Scientist: The target is a WYL domain-containing protein from Nocardioides, with this sequence: SGALAALREAVETATTVVITYVDNHGTRSDRVVEPVRVEGGQLVARDRRADDTRAYAVHRILDVRPAES

The starting binder is a nanobody, numbered sequentially along its chain: QVQLQESGGGLVQAGGSLRLSCAASGRTFSTYDMGWFRQAPGKEREFVAAIFSDGDFTYDADSVKGRFAISRDNAKNTVYLQMNSLKPEDTAVYYCAATDDDGLLWSPDSYDYWGQGTQVTVSS

Backbone model:
């Protein structure tokens, strides 16, 4: 899909993106992340503000767009 | 509240197989992401595998990839860890864990509820 392709491109180019993510309770939020890798249907990404690495289920990502420059 | 109880541990020879079960109590099991962790003597608790509440999506630690498989049965409120091609270095106490918040599923700090653990011992 387009979202998966955009995530893989962001990993290759070290591009920060904004993802729209739906949590376990159905709550939607936007997350600013630096993709590290996509593996097994999961996005591994760094949250630069928290200096932390997280794993996001790709099937829960509704949208991927570049961070504003 | 969620209460977790592991079972299925024991002594097995290298190359053998074992299936761990984690029974959960609670009506909201279906919204929980679940994980398995293990702790060998003198080492820190190590991530093994996680499964999202959706059931079809899993993530395995590199050290067990291709050998272990996590699965869940929401009708039975149970998570499983199928362990194949066991090695002596897999010897540890195995813990089941649950969370319904977002966060790193391979980090113990992301999990709110833990079982008591079940011992797995792999002999050479």
């Amino acid at each position: 899909s387009g979202a998966l392709a955009a995530l893989r491109e962001a990993v290759e180019t070290a591009t920060t993106v904004v993802i729209t993510y739906v949590d376990n309770h159905g709550t939607r939020s936007d997350r600013v992340v630096e993709p590290v890798r996509v593996e097994g249907g999961q996005l591994v990404a760094r949250d630069r503000r928290a200096d932390d690495t997280r794993a996001y289920a790709v099937h829960r990502i509704l949208d991927v767009r570049p961070a504003e420059s | 509240q969620v209460q977790l109880q592991e079972s299925g541990g024991g002594l097995v020879q290298a190359g053998g197989s074992l299936r761990l079960s984690c029974a959960a109590s609670g009506r909201t099991f279906s919204t929980y992401d679940m994980g398995w962790f293990r702790q060998a003597p003198g080492k820190e608790r190590e991530f093994v595998a996680a499964i999202f509440s959706d059931g079809d999506f899993t993530y395995d630690a590199d050290s067990v990839k291709g050998r272990f498989a996590i699965s869940r049965d929401n009708a039975k409120n149970t998570v499983y860890l199928q362990m194949n091609s066991l090695k002596p270095e897999d010897t540890a106490v195995y813990y089941c864990a649950a969370t319904d918040d977002d966060g790193l599923l391979w980090s113990p700090d992301s999990y709110d509820y833990w079982g008591q653990g079940t011992q797995v011992t792999v002999s050479s």

Colleague: All structures here, and the effects of all sequence changes, are inferred from computed predictions rather than measured.

Scientist: The first trial changes the binder's aspartate 100 to tyrosine and leucine 104 to glutamine, both in the CDR3 loop. Does it bind more or less avidly?

Colleague: Less avidly, the prediction suggests. Neither version is placed reliably on the target, so contacts can't explain why. The starting design remains the reference, the one to beat.

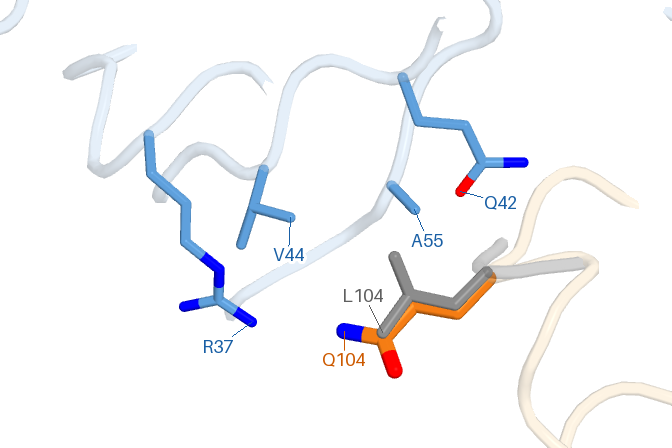
Leucine 104 to glutamine, with the old binder laid onto the new pose: old side chain gray, new one orange, and target Arg37, Gln42, Val44 and Ala55 blue. Dashes in these pictures mark polar contacts in a single prediction; the discussion ignores those that don't recur across predictions.

Scientist: How would you describe the impact of leucine 104 to histidine alone?

Colleague: Negative for predicted binding. Again there is no trustworthy pose to interpret, and the leucine stays.

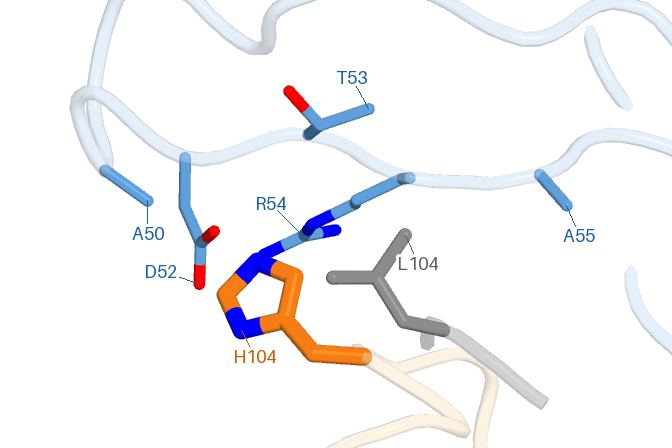
Leucine 104 to histidine, with target Thr53, Arg54 and Ala55.

Scientist: Will aspartate 54 to glutamate, in CDR2, let the binder engage more strongly?

Colleague: Yes, more strongly, as modelled. A well-defined pose appears, in which Glu54 rests against the target's His59, hydrogen bonds to it and forms a salt bridge with neighboring Arg60. The longer side chain may help the negative charge reach that helical patch. This becomes the reference.

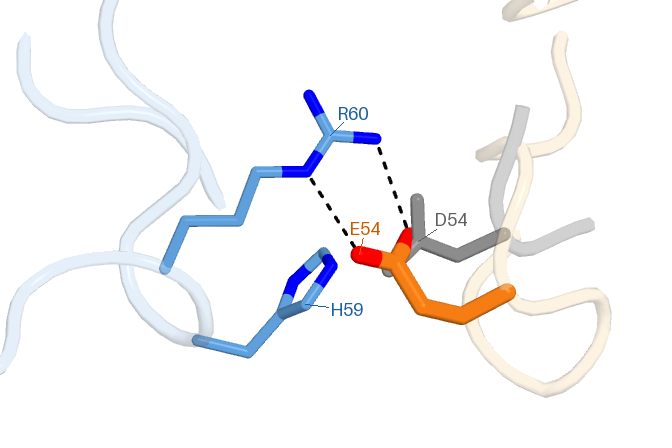
Aspartate 54 to glutamate, with target His59 and Arg60.

Scientist: If a variant with glutamate 54 to phenylalanine and phenylalanine 57 to tyrosine were built, would it beat the reference?

Colleague: Probably not; it is predicted to fall far short. Both CDR2 residues lie against the target's His59 in the reference, and the variant's placement becomes uncertain. Phenylalanine cannot supply the salt bridge to target Arg60, a plausible cost, though the tyrosine may contribute.

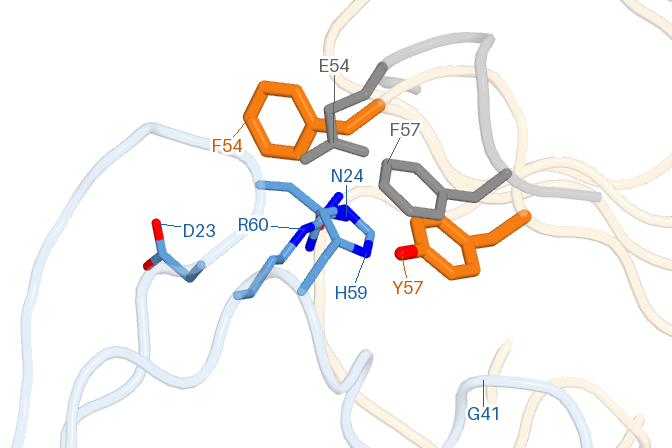
Glutamate 54 to phenylalanine and phenylalanine 57 to tyrosine, with target Asn24, His59 and Arg60.

Scientist: Up, down or flat: how do phenylalanine 52 to isoleucine and glutamate 54 to valine affect binding?

Colleague: Sharply down, in the prediction. The reference's Phe52, also in CDR2, nestles against target Gln42, Ala57 and His59. This trial removes both that broad ring and the acid facing Arg60, and no dependable pose remains. Either loss could be responsible.

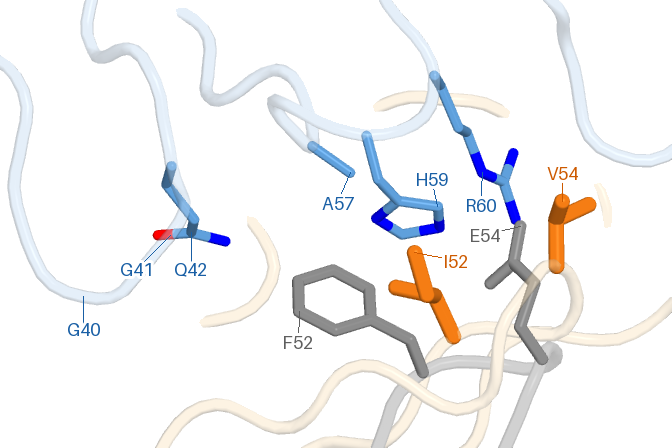
Phenylalanine 52 to isoleucine and glutamate 54 to valine, with target Gln42, Ala57, His59 and Arg60.

Scientist: How does phenylalanine 52 to threonine, with aspartate 100 to threonine, stack up against the reference?

Colleague: Far behind it in computed binding, with no clear pose. In the reference, Asp100 touches the target's loop at Asn24 and His25 and hydrogen bonds to the histidine. Threonine offers neither that residue's charge nor the aromatic surface of Phe52, so both replacements may hurt.

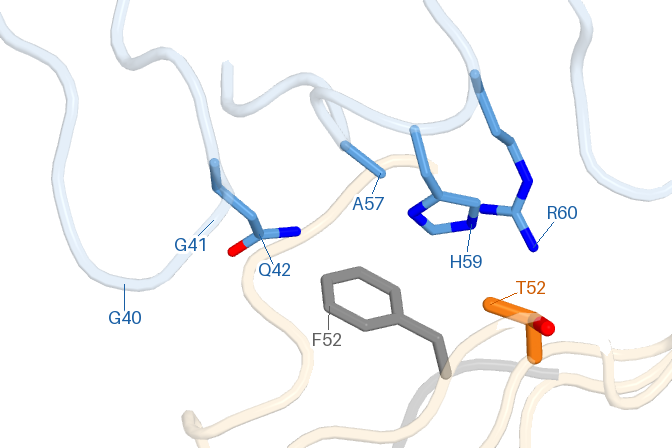
Phenylalanine 52 to threonine, with target Gln42, Ala57 and His59.

Scientist: After phenylalanine 52 to threonine with aspartate 100 to histidine instead, is binding more or less avid?

Colleague: Much less avid, the model suggests, and the placement is again unresolved. The shared loss of the Phe52 ring is a suspect, but both trials also remove the carboxylate beside target His25, so neither isolates it.

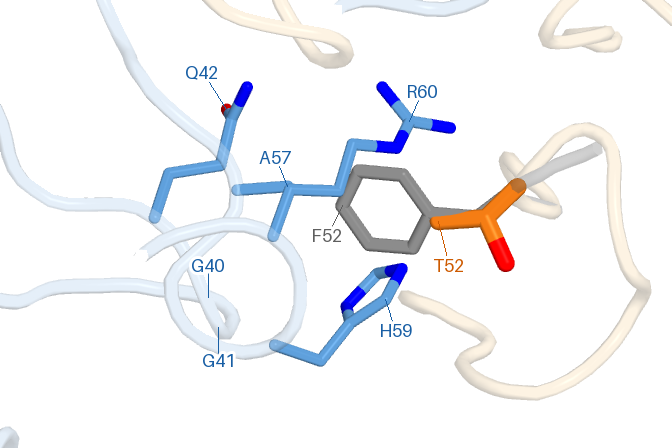
Phenylalanine 52 to threonine, with the variant laid onto the earlier design's pose beside target Gln42, Ala57 and His59.

Scientist: What is the impact of tyrosine 32 to leucine, in CDR1?

Colleague: Negative, going by the prediction. Tyr32 only grazes the target's Asn24, and leucine makes no consistent contact. So faint a touch hardly explains the result; the ring might instead support the binder's own loops.

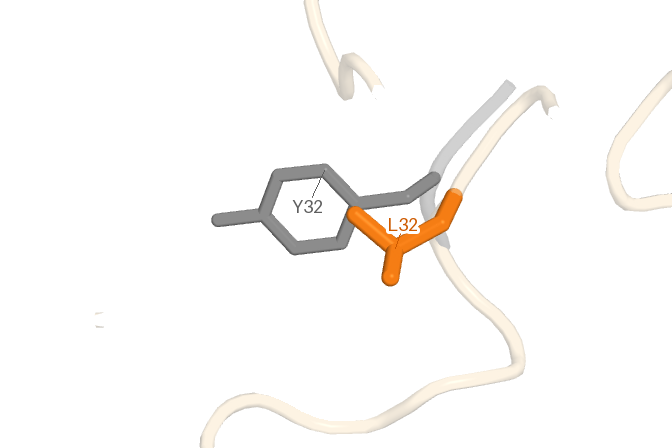
Tyrosine 32 to leucine, with no target residue close enough to draw.

Scientist: Will glutamate 54 to aspartate, together with leucine 104 to proline, let the binder engage more strongly?

Colleague: Yes, much more strongly, as predicted, and this is the new reference. Asp54 makes the same contacts with target His59 and Arg60 as glutamate. Leu104 lies against Val44 and Ala55 on the target's strands, while proline meets only Ala55.

With aspartate restored, Pro104 is the sole difference from the starting design, so it accounts for the gain over the start. It adds no target partner, but its ring restricts the backbone and may hold CDR3 in a useful shape that leucine, glutamine and histidine don't enforce.

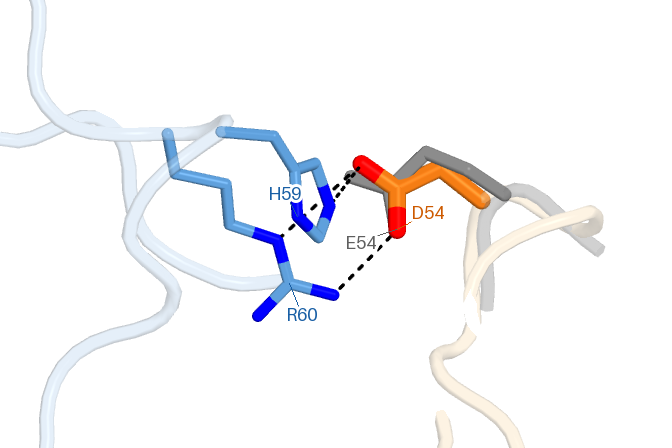
Glutamate 54 to aspartate, with target His59 and Arg60.

Scientist: Would a variant with phenylalanine 52 to leucine and leucine 105 to valine beat that reference?

Colleague: Probably not; its expected binding is far weaker, and its pose is uncertain. Leu105, in CDR3, leans on the target's Gln42 and hydrogen bonds to it through the backbone, while Phe52 covers that same glutamine, Ala57 and His59. Both replacements are hydrophobic but smaller, suggesting that size or shape matters in at least one position.

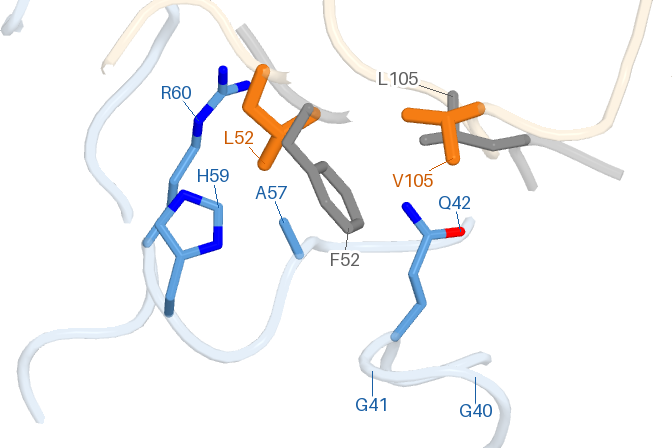
Phenylalanine 52 to leucine and leucine 105 to valine, with target Gln42, Ala57 and His59.

Scientist: Up, down or flat for aspartate 101 to threonine, in CDR3?

Colleague: Flat, as computed. Aspartate just brushes target Asn24 and Arg54, and threonine keeps only the light touch on Asn24. The charge seems dispensable here, and the reference stands.

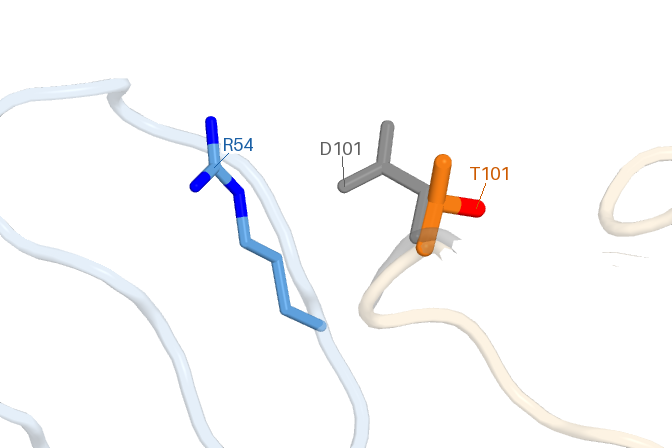
Aspartate 101 to threonine, with target Arg54.

Scientist: How does aspartate 33 to serine, with tyrosine 59 to aspartate, compare with the reference?

Colleague: Far behind it in predicted binding. In CDR1, serine keeps Asp33's hydrogen bond to target Asn24 but loses the salt bridge to Arg60. In CDR2, the binder's Tyr59 hydrogen bonds to target Glu39 and sits against Gly40, whereas aspartate merely skims Gln42 and might be repelled by Glu39.

Contacts shift elsewhere too. The binder's Phe57 gains target Gly40 and Gly41, and its Trp106 gains Gln42, but its Asp54, Asp100 and Asp102 no longer fit snugly against target His59, Asn24 and Tyr56, respectively. Neither replacement can be singled out.

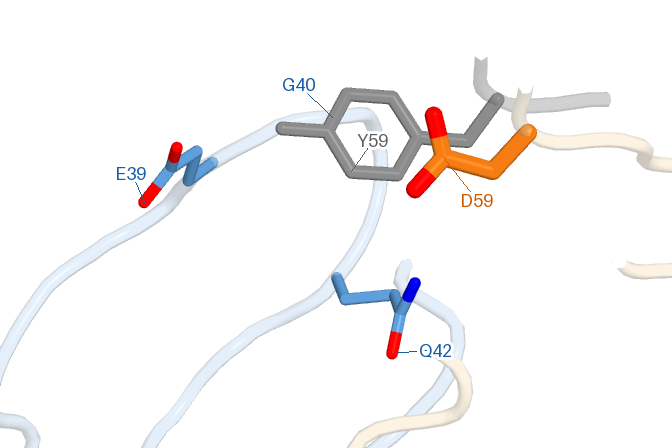
Tyrosine 59 to aspartate, with target Glu39, Gly40 and Gln42.

Scientist: After threonine 31 to isoleucine, aspartate 101 to glutamate and glycine 103 to leucine, does the binder hold on more or less avidly?

Colleague: More avidly, the prediction suggests, so all three enter the reference. Position 31, in CDR1, keeps its backbone hydrogen bond to target Asn24. Position 101 still grazes Asn24, though no longer Arg54. Position 103 keeps its backbone bond to target Gln42, and now both Leu103 and its CDR3 neighbor Asp102 form backbone-to-backbone hydrogen bonds with target Ala55.

Leucine is less flexible than glycine and may settle the loop along that strand, but this trial doesn't separate the three replacements.

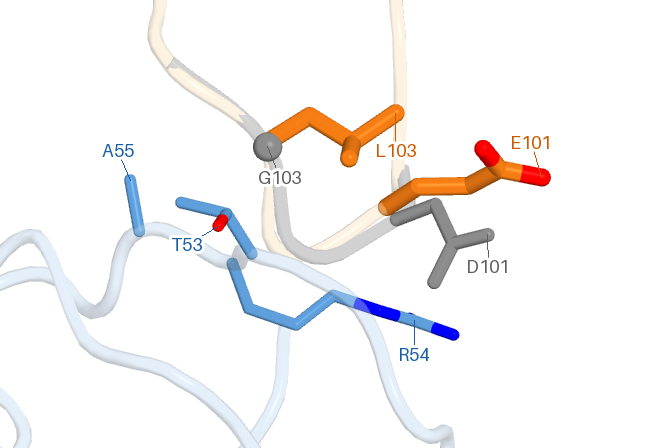
Glycine 103 to leucine and aspartate 101 to glutamate, with target Thr53, Arg54 and Ala55.

Scientist: How would you describe the combined impact of isoleucine 31 to proline, phenylalanine 52 to methionine and threonine 99 to glutamine?

Colleague: Strongly negative, as modelled, with no reliable placement left. Proline could disturb the backbone that bonds to target Asn24. Methionine lacks the flat ring that fits against target Gln42, Ala57 and His59. Glutamine lengthens a CDR3 side chain that only just reaches Asn24. Any of these could contribute.

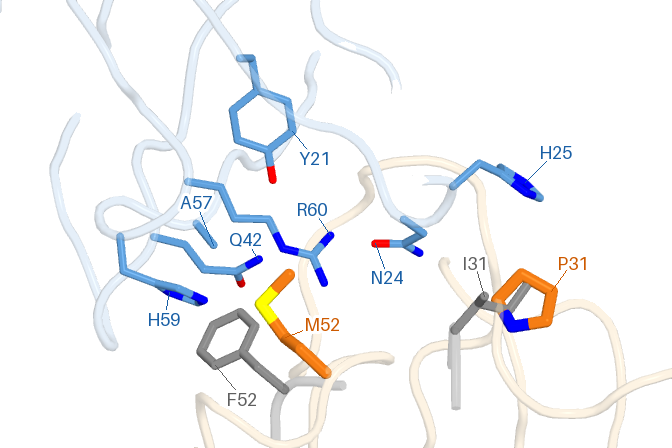
Phenylalanine 52 to methionine and isoleucine 31 to proline, with target Asn24, Gln42, Ala57 and His59.

Scientist: Will serine 107 to aspartate let the binder engage more strongly?

Colleague: No, about as strongly, by prediction. Neither residue at this CDR3 position keeps contact with the target, so the added charge apparently finds no partner there. Serine stays.

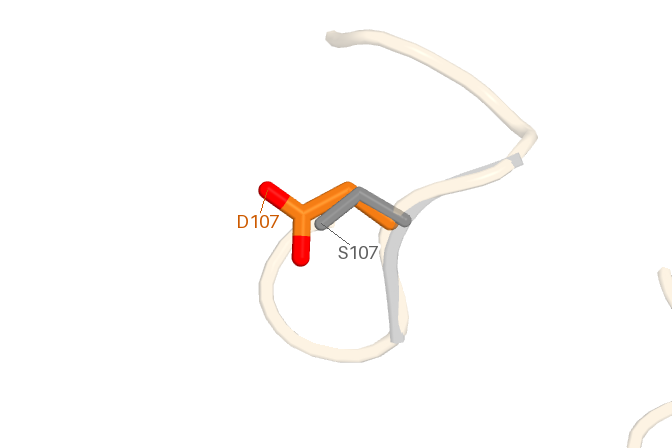
Serine 107 to aspartate, with no target residue near enough to show.

Scientist: Assuming the leucine 103 to isoleucine variant were built, would it beat the reference?

Colleague: Probably not; it is expected to fall short. The backbone hydrogen bonds to target Gln42 and Ala55 both persist, so the contacts don't explain the drop. Isoleucine branches closer to the backbone, which might suit this loop less well.

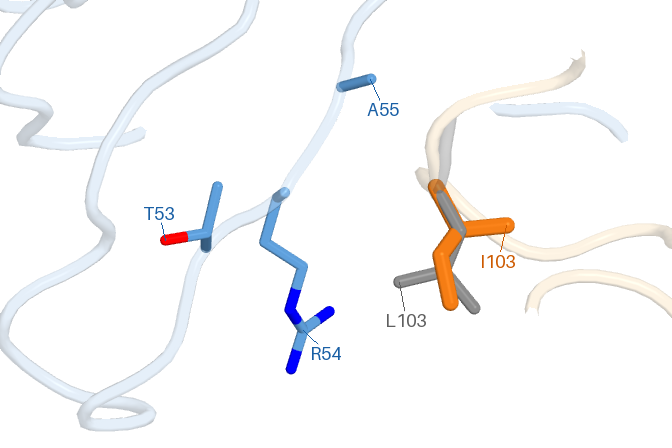
Leucine 103 to isoleucine, with target Thr53, Arg54 and Ala55.

Scientist: Which design comes out best overall?

Colleague: The one carrying threonine 31 to isoleucine, aspartate 101 to glutamate, glycine 103 to leucine and leucine 104 to proline. Its interface is confidently modelled, and its predicted binding is far better than the starting design's. Its sequence is: QVQLQESGGGLVQAGGSLRLSCAASGRTFSIYDMGWFRQAPGKEREFVAAIFSDGDFTYDADSVKGRFAISRDNAKNTVYLQMNSLKPEDTAVYYCAATDEDLPLWSPDSYDYWGQGTQVTVSS

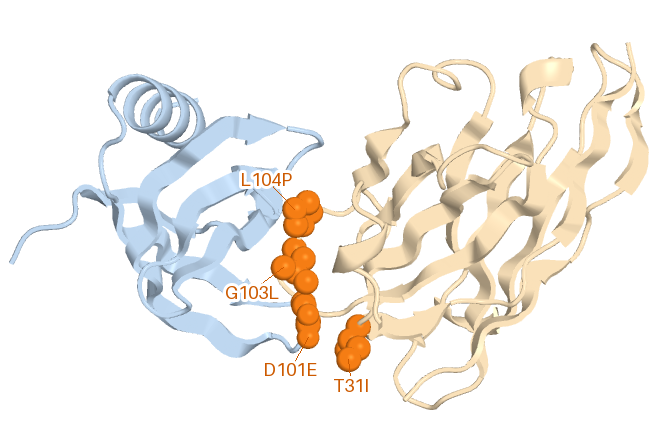
The whole final complex, with the target pale blue, the binder pale orange and side chains that differ from the start as orange spheres.

Scientist: So what does this target want from a binder?

Colleague: The predictions favor acids at binder positions 33 and 54 around the target's Arg60, with Ser53 adding a hydrogen bond. They favor aromatic rings nearby: Phe52 and Phe57 against target His59, and Tyr59 against target Gly40. The target's Asn24 and His25 loop is held by the binder's Asp33, Asp100 and backbone at 31.

In CDR3, they favor proline at 104 and leucine over isoleucine at 103, in a loop whose backbone bonds to target Ala55 and Gln42. Around these, Asp102 pairs with target Arg31, Leu105 covers target Gln42, and Trp106 lies against target Glu39 and Val44. Positions 101 and 107 look more tolerant.

The predictions disfavor leucine at 32 and histidine at 104. They also argue against losing the rings at 52 and 59, removing the acids at 33, 54 and 100, or shrinking Leu105, though those warnings rest on trials with combined replacements.